User: My target is a FeoC-type helix-turn-helix domain protein from Legionellaceae, annotated as a transcriptional regulator. Where does my 79-residue minibinder sit on it?

Target: MLLQIRDYIGRQGVVSTQQLAREFHLDLPALQPMLDLWVGKGIIRKCQEKANCQSTCFKCRIQSLEYYQYLS

Starting binder: NPSDSEIDILYNAIKAIIKHAKSKVKKAKSKKEKRKIKRKARKEFKEDFKEIVEDEKDNPEILKAFTNFFKNKIKDFLQ

Predicted structure:
Amino acid sequence: MLLQIRDYIGRQGVVSTQQLAREFHLDLPALQPMLDLWVGKGIIRKCQEKANCQSTCFKCRIQSLEYYQYLS
Amino acid sequence: NPSDSEIDILYNAIKAIIKHAKSKVKKAKSKKEKRKIKRKARKEFKEDFKEIVEDEKDNPEILKAFTNFFKNKIKDFLQ
Repeated sequence: MLLQIRDYIGRQGVVSTQQLAREFHLDLPALQPMLDLWVGKGIIRKCQEKANCQSTCFKCRIQSLEYYQYLS
Repeated sequence: NPSDSEIDILYNAIKAIIKHAKSKVKKAKSKKEKRKIKRKARKEFKEDFKEIVEDEKDNPEILKAFTNFFKNKIKDFLQ
């Protein structure tokens, strides 16, 4: 499960938690600990688009949705 | 303390995959389907375990705590 989620995010580049929940048939509370693992290991990060910074993770404009980006 | 936070993150992730697998078994309509779900879950847990152990190879304190926790949770699930 954990590896499959990591590999899916790697293929997509950027994903929302909603997209992951649909892909893996998980509810959002179950998904969050799995994402926290990969964030803690530096494999993914929360998208920084809402930093008001000018550059865009195109999917991060919607502040009510959480997005994760694959690193490297 | 980073090691406490890392251990908690690992525990919560393992609890989540086990809880998800238990839910799938509970929703299964037949004994045959339950066995299929358990067999698939065991294979996935073993793969997840191997990856985490390799990734934490330089953190013996985390490895010890995680290994004991994960094996006990898998054992309980498969019973």

Expert: The site spans the target's N-terminal residues and much of the stretch from Phe24 to Lys41. Binder helix 1 lies against target Met1, Leu2, Leu26, Pro33, Met34, Asp36 and Leu37, while helix 2 meets the N-terminal backbone, Leu3, Gln4, Arg6 and Lys41. All structures and outcomes here are computational predictions, with nothing measured.

User: What do the binder replacements N12R, A16Y, D48I and E56A do?

Expert: They are predicted to destabilize the complex greatly, leaving no reliable pose. Binder Asp48 normally hydrogen-bonds to the backbone of target Met1, Leu2 and Leu3, which an isoleucine side chain cannot do. Ala56 also gives up a salt bridge to target Lys41, and Tyr16 may crowd target Pro33 and Met34.

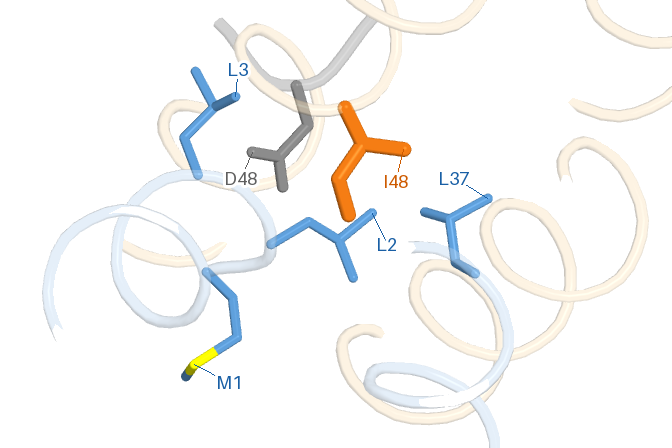
D48I laid onto the earlier pose near target Met1, Leu2 and Leu3, with the old side chain gray, the new one orange and target residues blue. Dashes in these pictures mark polar contacts in a single prediction; only those that persist from model to model count as bonds in the text.

User: What about A13V, I14M, E47D and I52V?

Expert: This variant is predicted to be neutral, so the start remains the running best. Binder Val13 reaches target Leu2, Pro33 and Met34 as well as Leu37, but binder Leu10 leaves target Leu37 and binder Ala16 shifts toward target Ala30. Gains and losses may cancel.

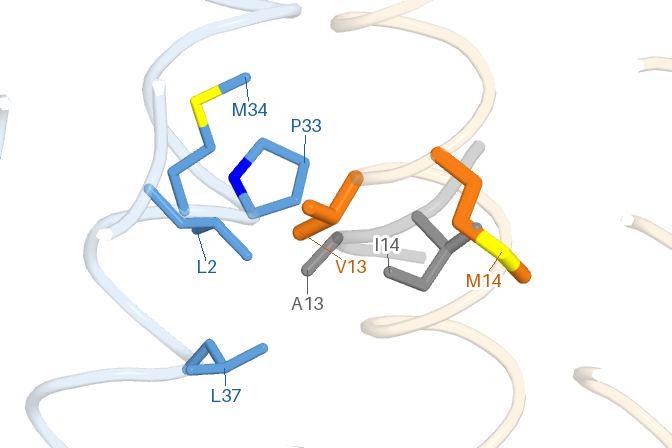
A13V and I14M beside target Leu2, Pro33, Met34 and Leu37.

User: And I9R, L10H, I17L and E51V?

Expert: The modelled interface improves, making this the running best. Binder His10 keeps the contact with target Leu37 and adds a hydrogen bond to target Lys41. Binder position 9 trades target Leu37 for Gly40 while staying against Asp36, whose charge may suit arginine. Leu17 preserves the packing against target Met1, Leu2 and Met34, and Val51 retains target Leu3 while losing the salt bridge to target Arg6. No single replacement can take the credit.

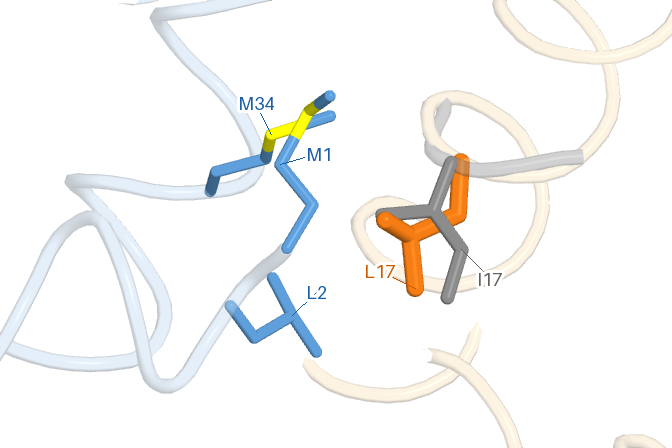
I17L against target Met1, Leu2 and Met34.

User: Building on that, how do N12F, L17K, I52V and D55L fare?

Expert: The predicted effect is strongly negative, and the binder cannot be placed with confidence. Lys17 would bring a charge among the hydrophobic target residues Met1, Leu2 and Met34, while Leu55 cannot form aspartate's salt bridge to target Lys41. Either could be costly.

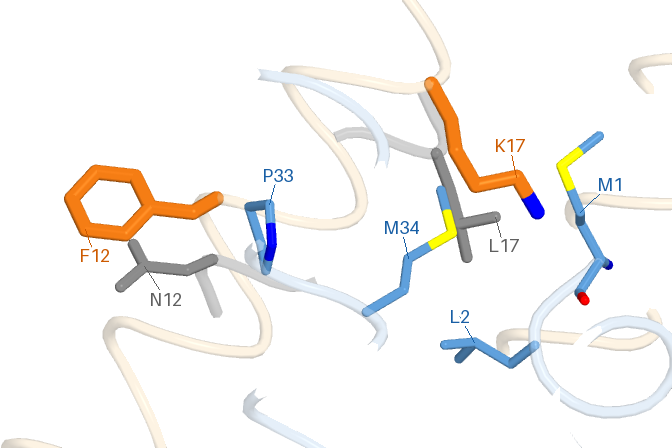
L17K and N12F with target Met1, Leu2, Pro33 and Met34.

User: What happens with E6Y, L17W, H20G and D55L?

Expert: The modelled interface deteriorates sharply, with no dependable pose. Tryptophan is hydrophobic but may be too large for the space binder Leu17 fills. Gly20 removes the side chain resting on target Met1 and Leu26, and binder Asp55 again loses its charge.

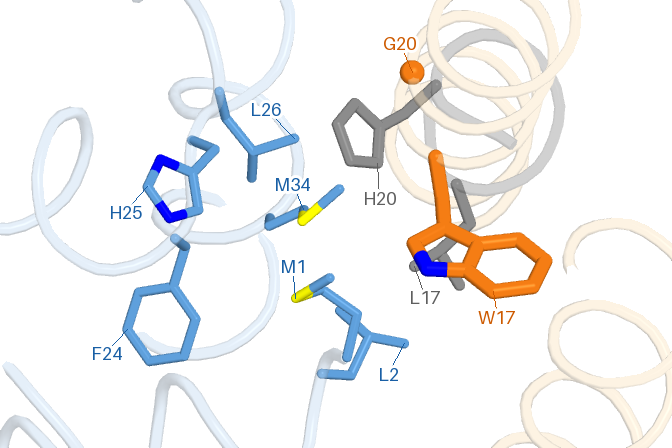
L17W and H20G near target Met1, Leu2, Leu26 and Met34.

User: How about A16G with Q79N?

Expert: The pair is predicted to be highly deleterious. The methyl group of binder Ala16 nestles against target Ala30 and Pro33, whereas glycine only grazes the surface and also favors helices less. Binder position 79 has no lasting target contact, making A16G the likelier cause.

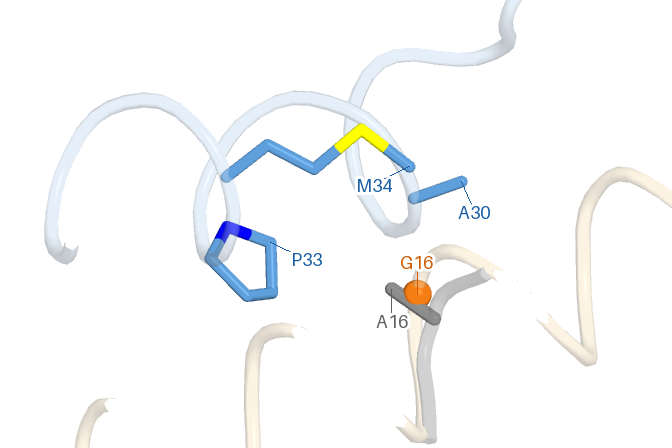
A16G opposite target Ala30, Pro33 and Met34.

User: And E6H with D55N?

Expert: These are predicted to destabilize the complex substantially. Asparagine resembles aspartate in size but is uncharged, and the salt bridge to target Lys41 disappears. Binder His10 also loses its hold on that lysine. With binder position 6 off the interface in both models, the missing charge at 55 probably matters more.

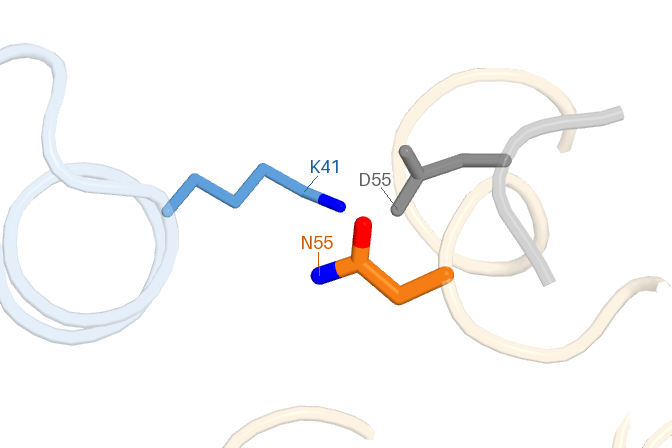
D55N near target Lys41, with the old binder laid onto the new pose.

User: What does A16G do alongside N68D?

Expert: The predicted effect is again very negative. Binder position 68, in helix 3, does not engage the target, while Gly16 loses the packing on target Ala30 and Pro33. The same result with a different partner strengthens the case against glycine.

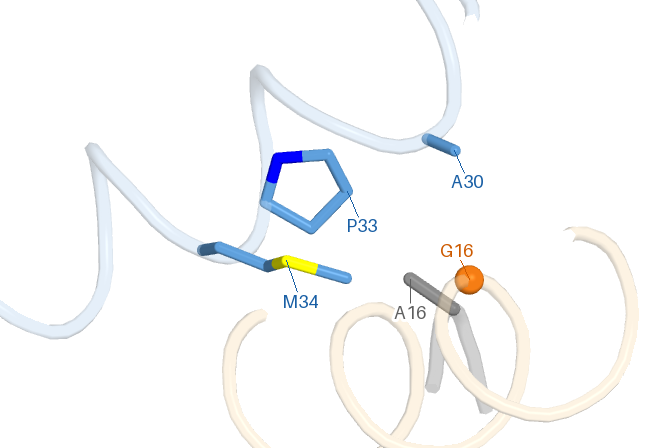
A16G beside target Ala30, Pro33 and Met34.

User: What about P2R, Y11Q, A16G and K40D?

Expert: The modelled interface deteriorates greatly. Of these binder positions, only 16 sits against the target, and its packing fades as before. Binder Arg9 also slips off target Asp36, and binder Asp48 loses its bond to target Leu3, suggesting a wider disturbance.

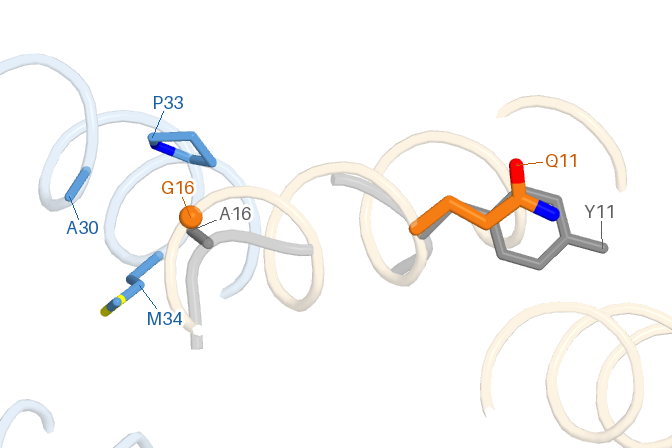
A16G and Y11Q with target Ala30, Pro33 and Met34.

User: How do S5R and I74V fare?

Expert: They are predicted to stabilize the complex, and both join the running best. Neither binder position, 5 in helix 1 or 74 in helix 3, touches the target consistently before or after, so the contacts do not explain the gain.

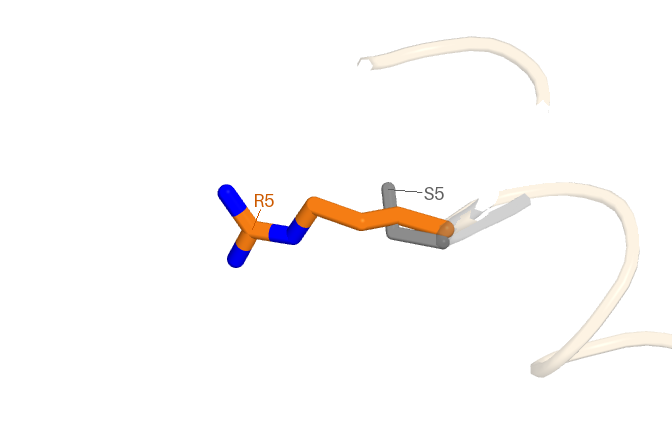
S5R, with no target residue near enough to draw.

User: From there, what do H10D, A13M, A16T and L17S do?

Expert: Their predicted effect is negative. Binder Met13 spreads over target Leu2, Pro33, Met34 and Leu37, and Thr16 meets target Met34. However, small, polar Ser17 loses leucine's packing, and Asp10 abandons target Leu37 and Lys41. These losses apparently outweigh the added coverage.

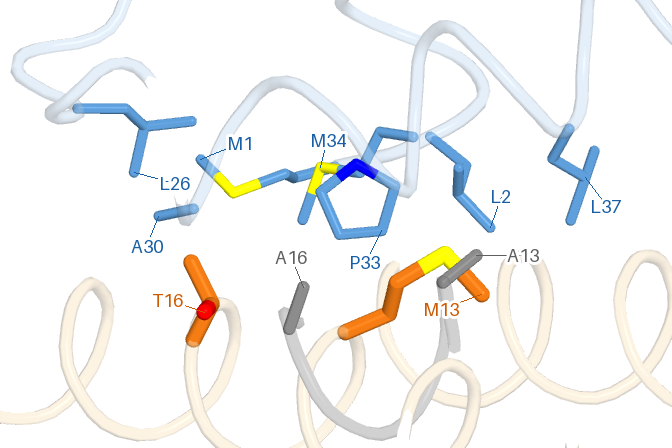
A13M and A16T among target Leu2, Ala30, Pro33, Met34 and Leu37.

User: And Y11Q with K19A?

Expert: This variant is predicted to be deleterious. Both positions lie in binder helix 1 without engaging the target, and binder Ala16 even gains contact with target Met34. The contacts leave this result unexplained.

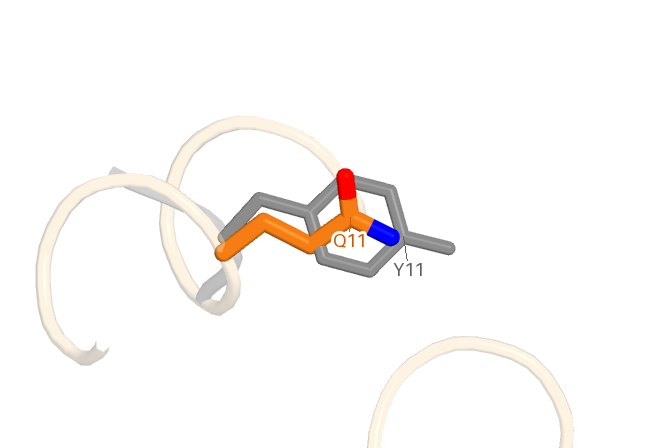
Y11Q, with no target residue within drawing range.

User: What happens with E6Y, E47M, D48F and I52V?

Expert: They are predicted to destabilize the complex severely, and no trustworthy pose emerges. Binder Glu6, Glu47 and Ile52 only brush the target, so suspicion falls on D48F. Aspartate suits exposed backbone amides at the start of a helix, as at the target's N-terminus, and phenylalanine cannot replace those hydrogen bonds.

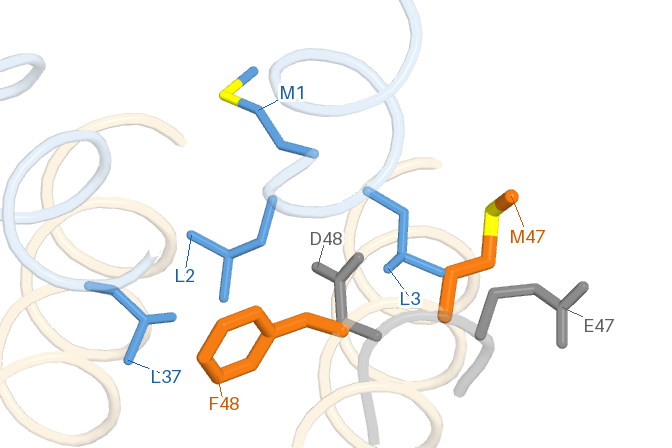
D48F and E47M laid onto the earlier pose near target Met1, Leu2 and Leu3.

User: How about H10S, A13P, L17N and V51A?

Expert: The set is predicted to be very deleterious, with the binder's placement uncertain. Proline probably distorts helix 1 where binder Ala13 meets target Leu37. Asn17 brings polarity to a hydrophobic patch, while Ser10 and Ala51 shorten the side chains reaching target Lys41 and Leu3, respectively.

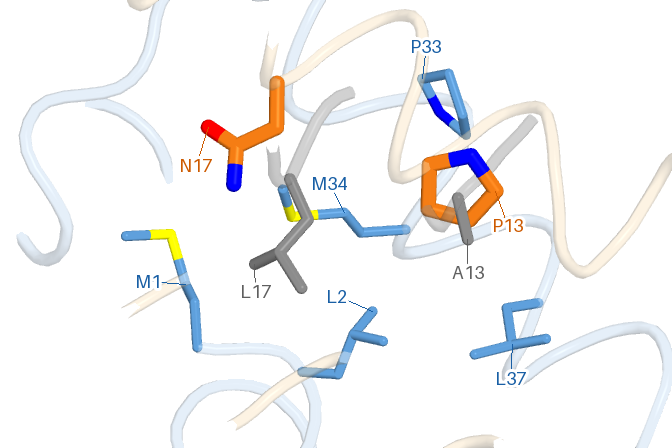
A13P and L17N with target Met1, Leu2, Pro33, Met34 and Leu37.

User: And E6N, A13V, E44T and E56S?

Expert: The modelled interface deteriorates markedly. Binder Thr44 loses glutamate's hydrogen bond to target Gln4, Ser56 loses the salt bridge to target Lys41, and binder His10 no longer bonds to that lysine. Val13 broadens its packing just as in the neutral variant, so the polar losses are the likelier explanation.

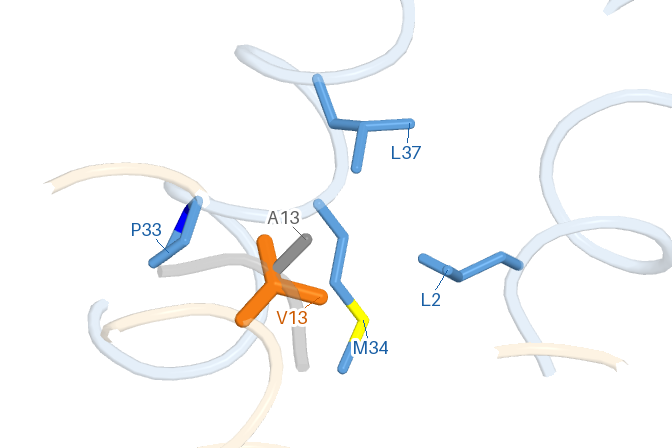
A13V facing target Leu2, Pro33, Met34 and Leu37.

User: What do I52K and D55H do?

Expert: Their predicted effect is strongly negative, and the model settles on no clear pose. Binder Ile52 lies at the fringe of target Leu2, Leu37 and Lys41. A lysine there may repel target Lys41 just as D55H removes a compensating negative charge.

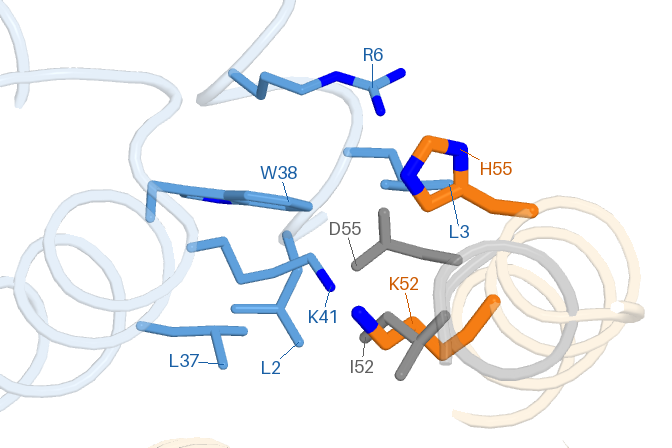
I52K and D55H near target Leu2, Leu37, Trp38 and Lys41.

User: What about R9K, E44M, D48A and D55E?

Expert: Together they are predicted to destabilize the complex greatly, with no credible placement. Met44 and Ala48 remove the binder carboxylates that bond to target Gln4 and the N-terminal backbone, a plausible cause. Lys9 and Glu55 preserve charge but alter reach, and may contribute too.

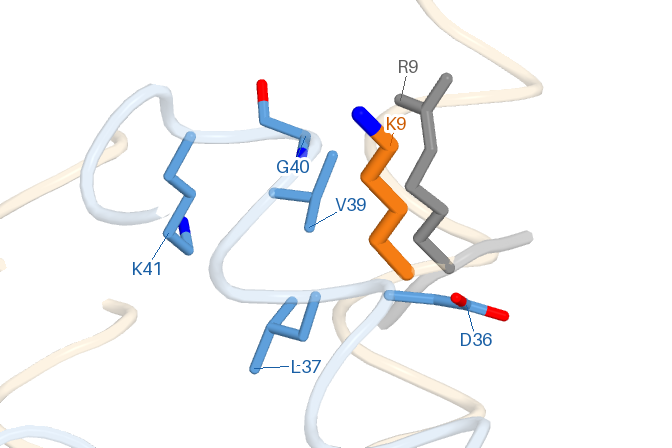
R9K laid onto the earlier pose beside target Asp36, Leu37, Gly40 and Lys41.

User: How do E6K, H10N, A16G and K31E fare?

Expert: The modelled interface deteriorates. Binder Asn10 lacks histidine's bond to target Lys41, Gly16 only skims target Ala30, and binder Leu17 comes away from target Met1, Leu2 and Met34. New packing elsewhere, including binder Arg9 on target Leu37, may soften the loss.

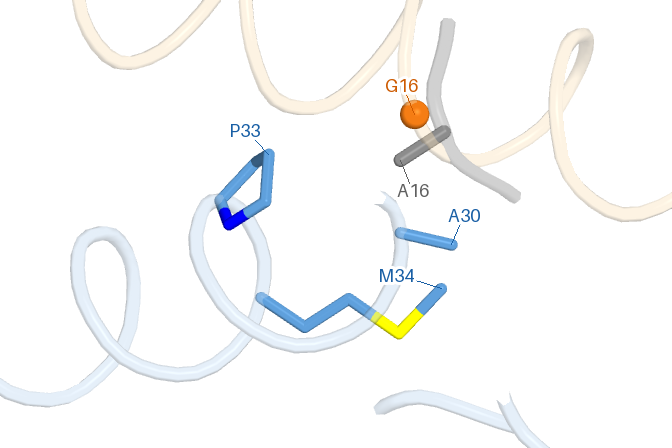
A16G near target Ala30, Pro33 and Met34.

User: And R9K with E47R?

Expert: This pair is predicted to be highly deleterious, yielding no reliable pose. Lysine may not reproduce the fit of binder Arg9 against target Asp36 and Gly40. Alternatively, the charge reversal at binder position 47, which only grazes target Leu3, may be unfavorable. Their effects cannot be separated.

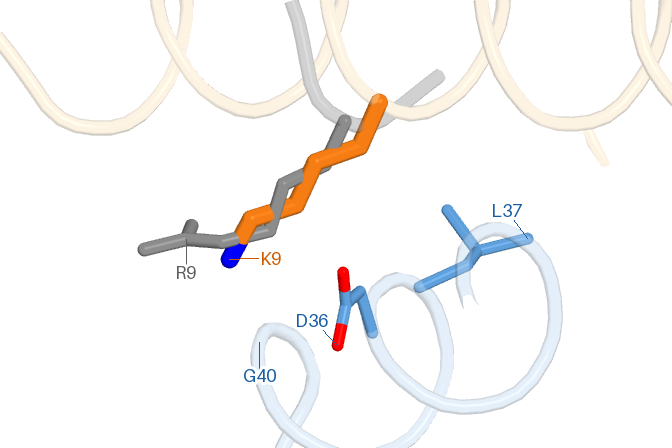
R9K with target Asp36, Leu37 and Gly40.

User: Which design comes out best overall?

Expert: The one carrying S5R, I9R, L10H, I17L, E51V and I74V. Its interface is confidently modelled and predicted to be far better than the starting one.

Final binder: NPSDREIDRHYNAIKALIKHAKSKVKKAKSKKEKRKIKRKARKEFKEDFKVIVEDEKDNPEILKAFTNFFKNKVKDFLQ

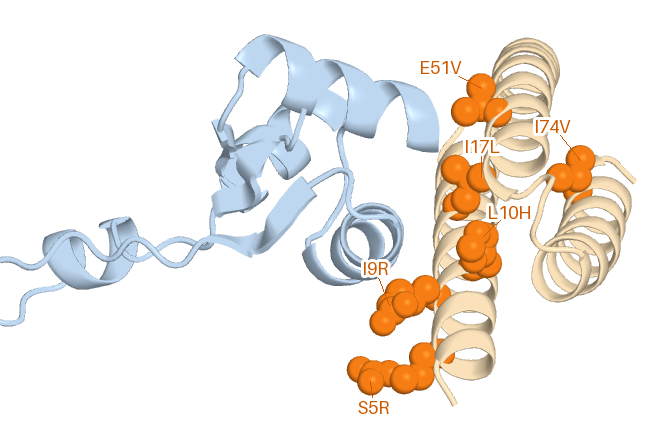
The whole final complex, with the target pale blue, the binder pale orange and side chains that differ from the start as orange spheres.

User: What does this target want from a binder?

Expert: On binder helix 1, the predictions favor a medium-sized aliphatic residue at 17 against target Met1, Leu2 and Met34, alanine at 16 against target Ala30 and Pro33, and a small residue at 13 over target Leu37. Around that core, binder His20 covers target Met1 and Leu26, Arg9 meets target Asp36 and Gly40, and His10 bonds to target Lys41.

On helix 2, they favor Asp48 for the target's N-terminal backbone, Glu44 for target Gln4, and Asp55 and Glu56 for target Lys41, with valine sufficing at 51 against target Leu3.

They disfavor glycine at binder position 16, proline at 13, polar or very bulky residues at 17, and removal of those helix 2 carboxylates. Even the conservative R9K and D55E appear only in variants predicted to be much worse. Because replacements always come in groups here, each preference remains an inference.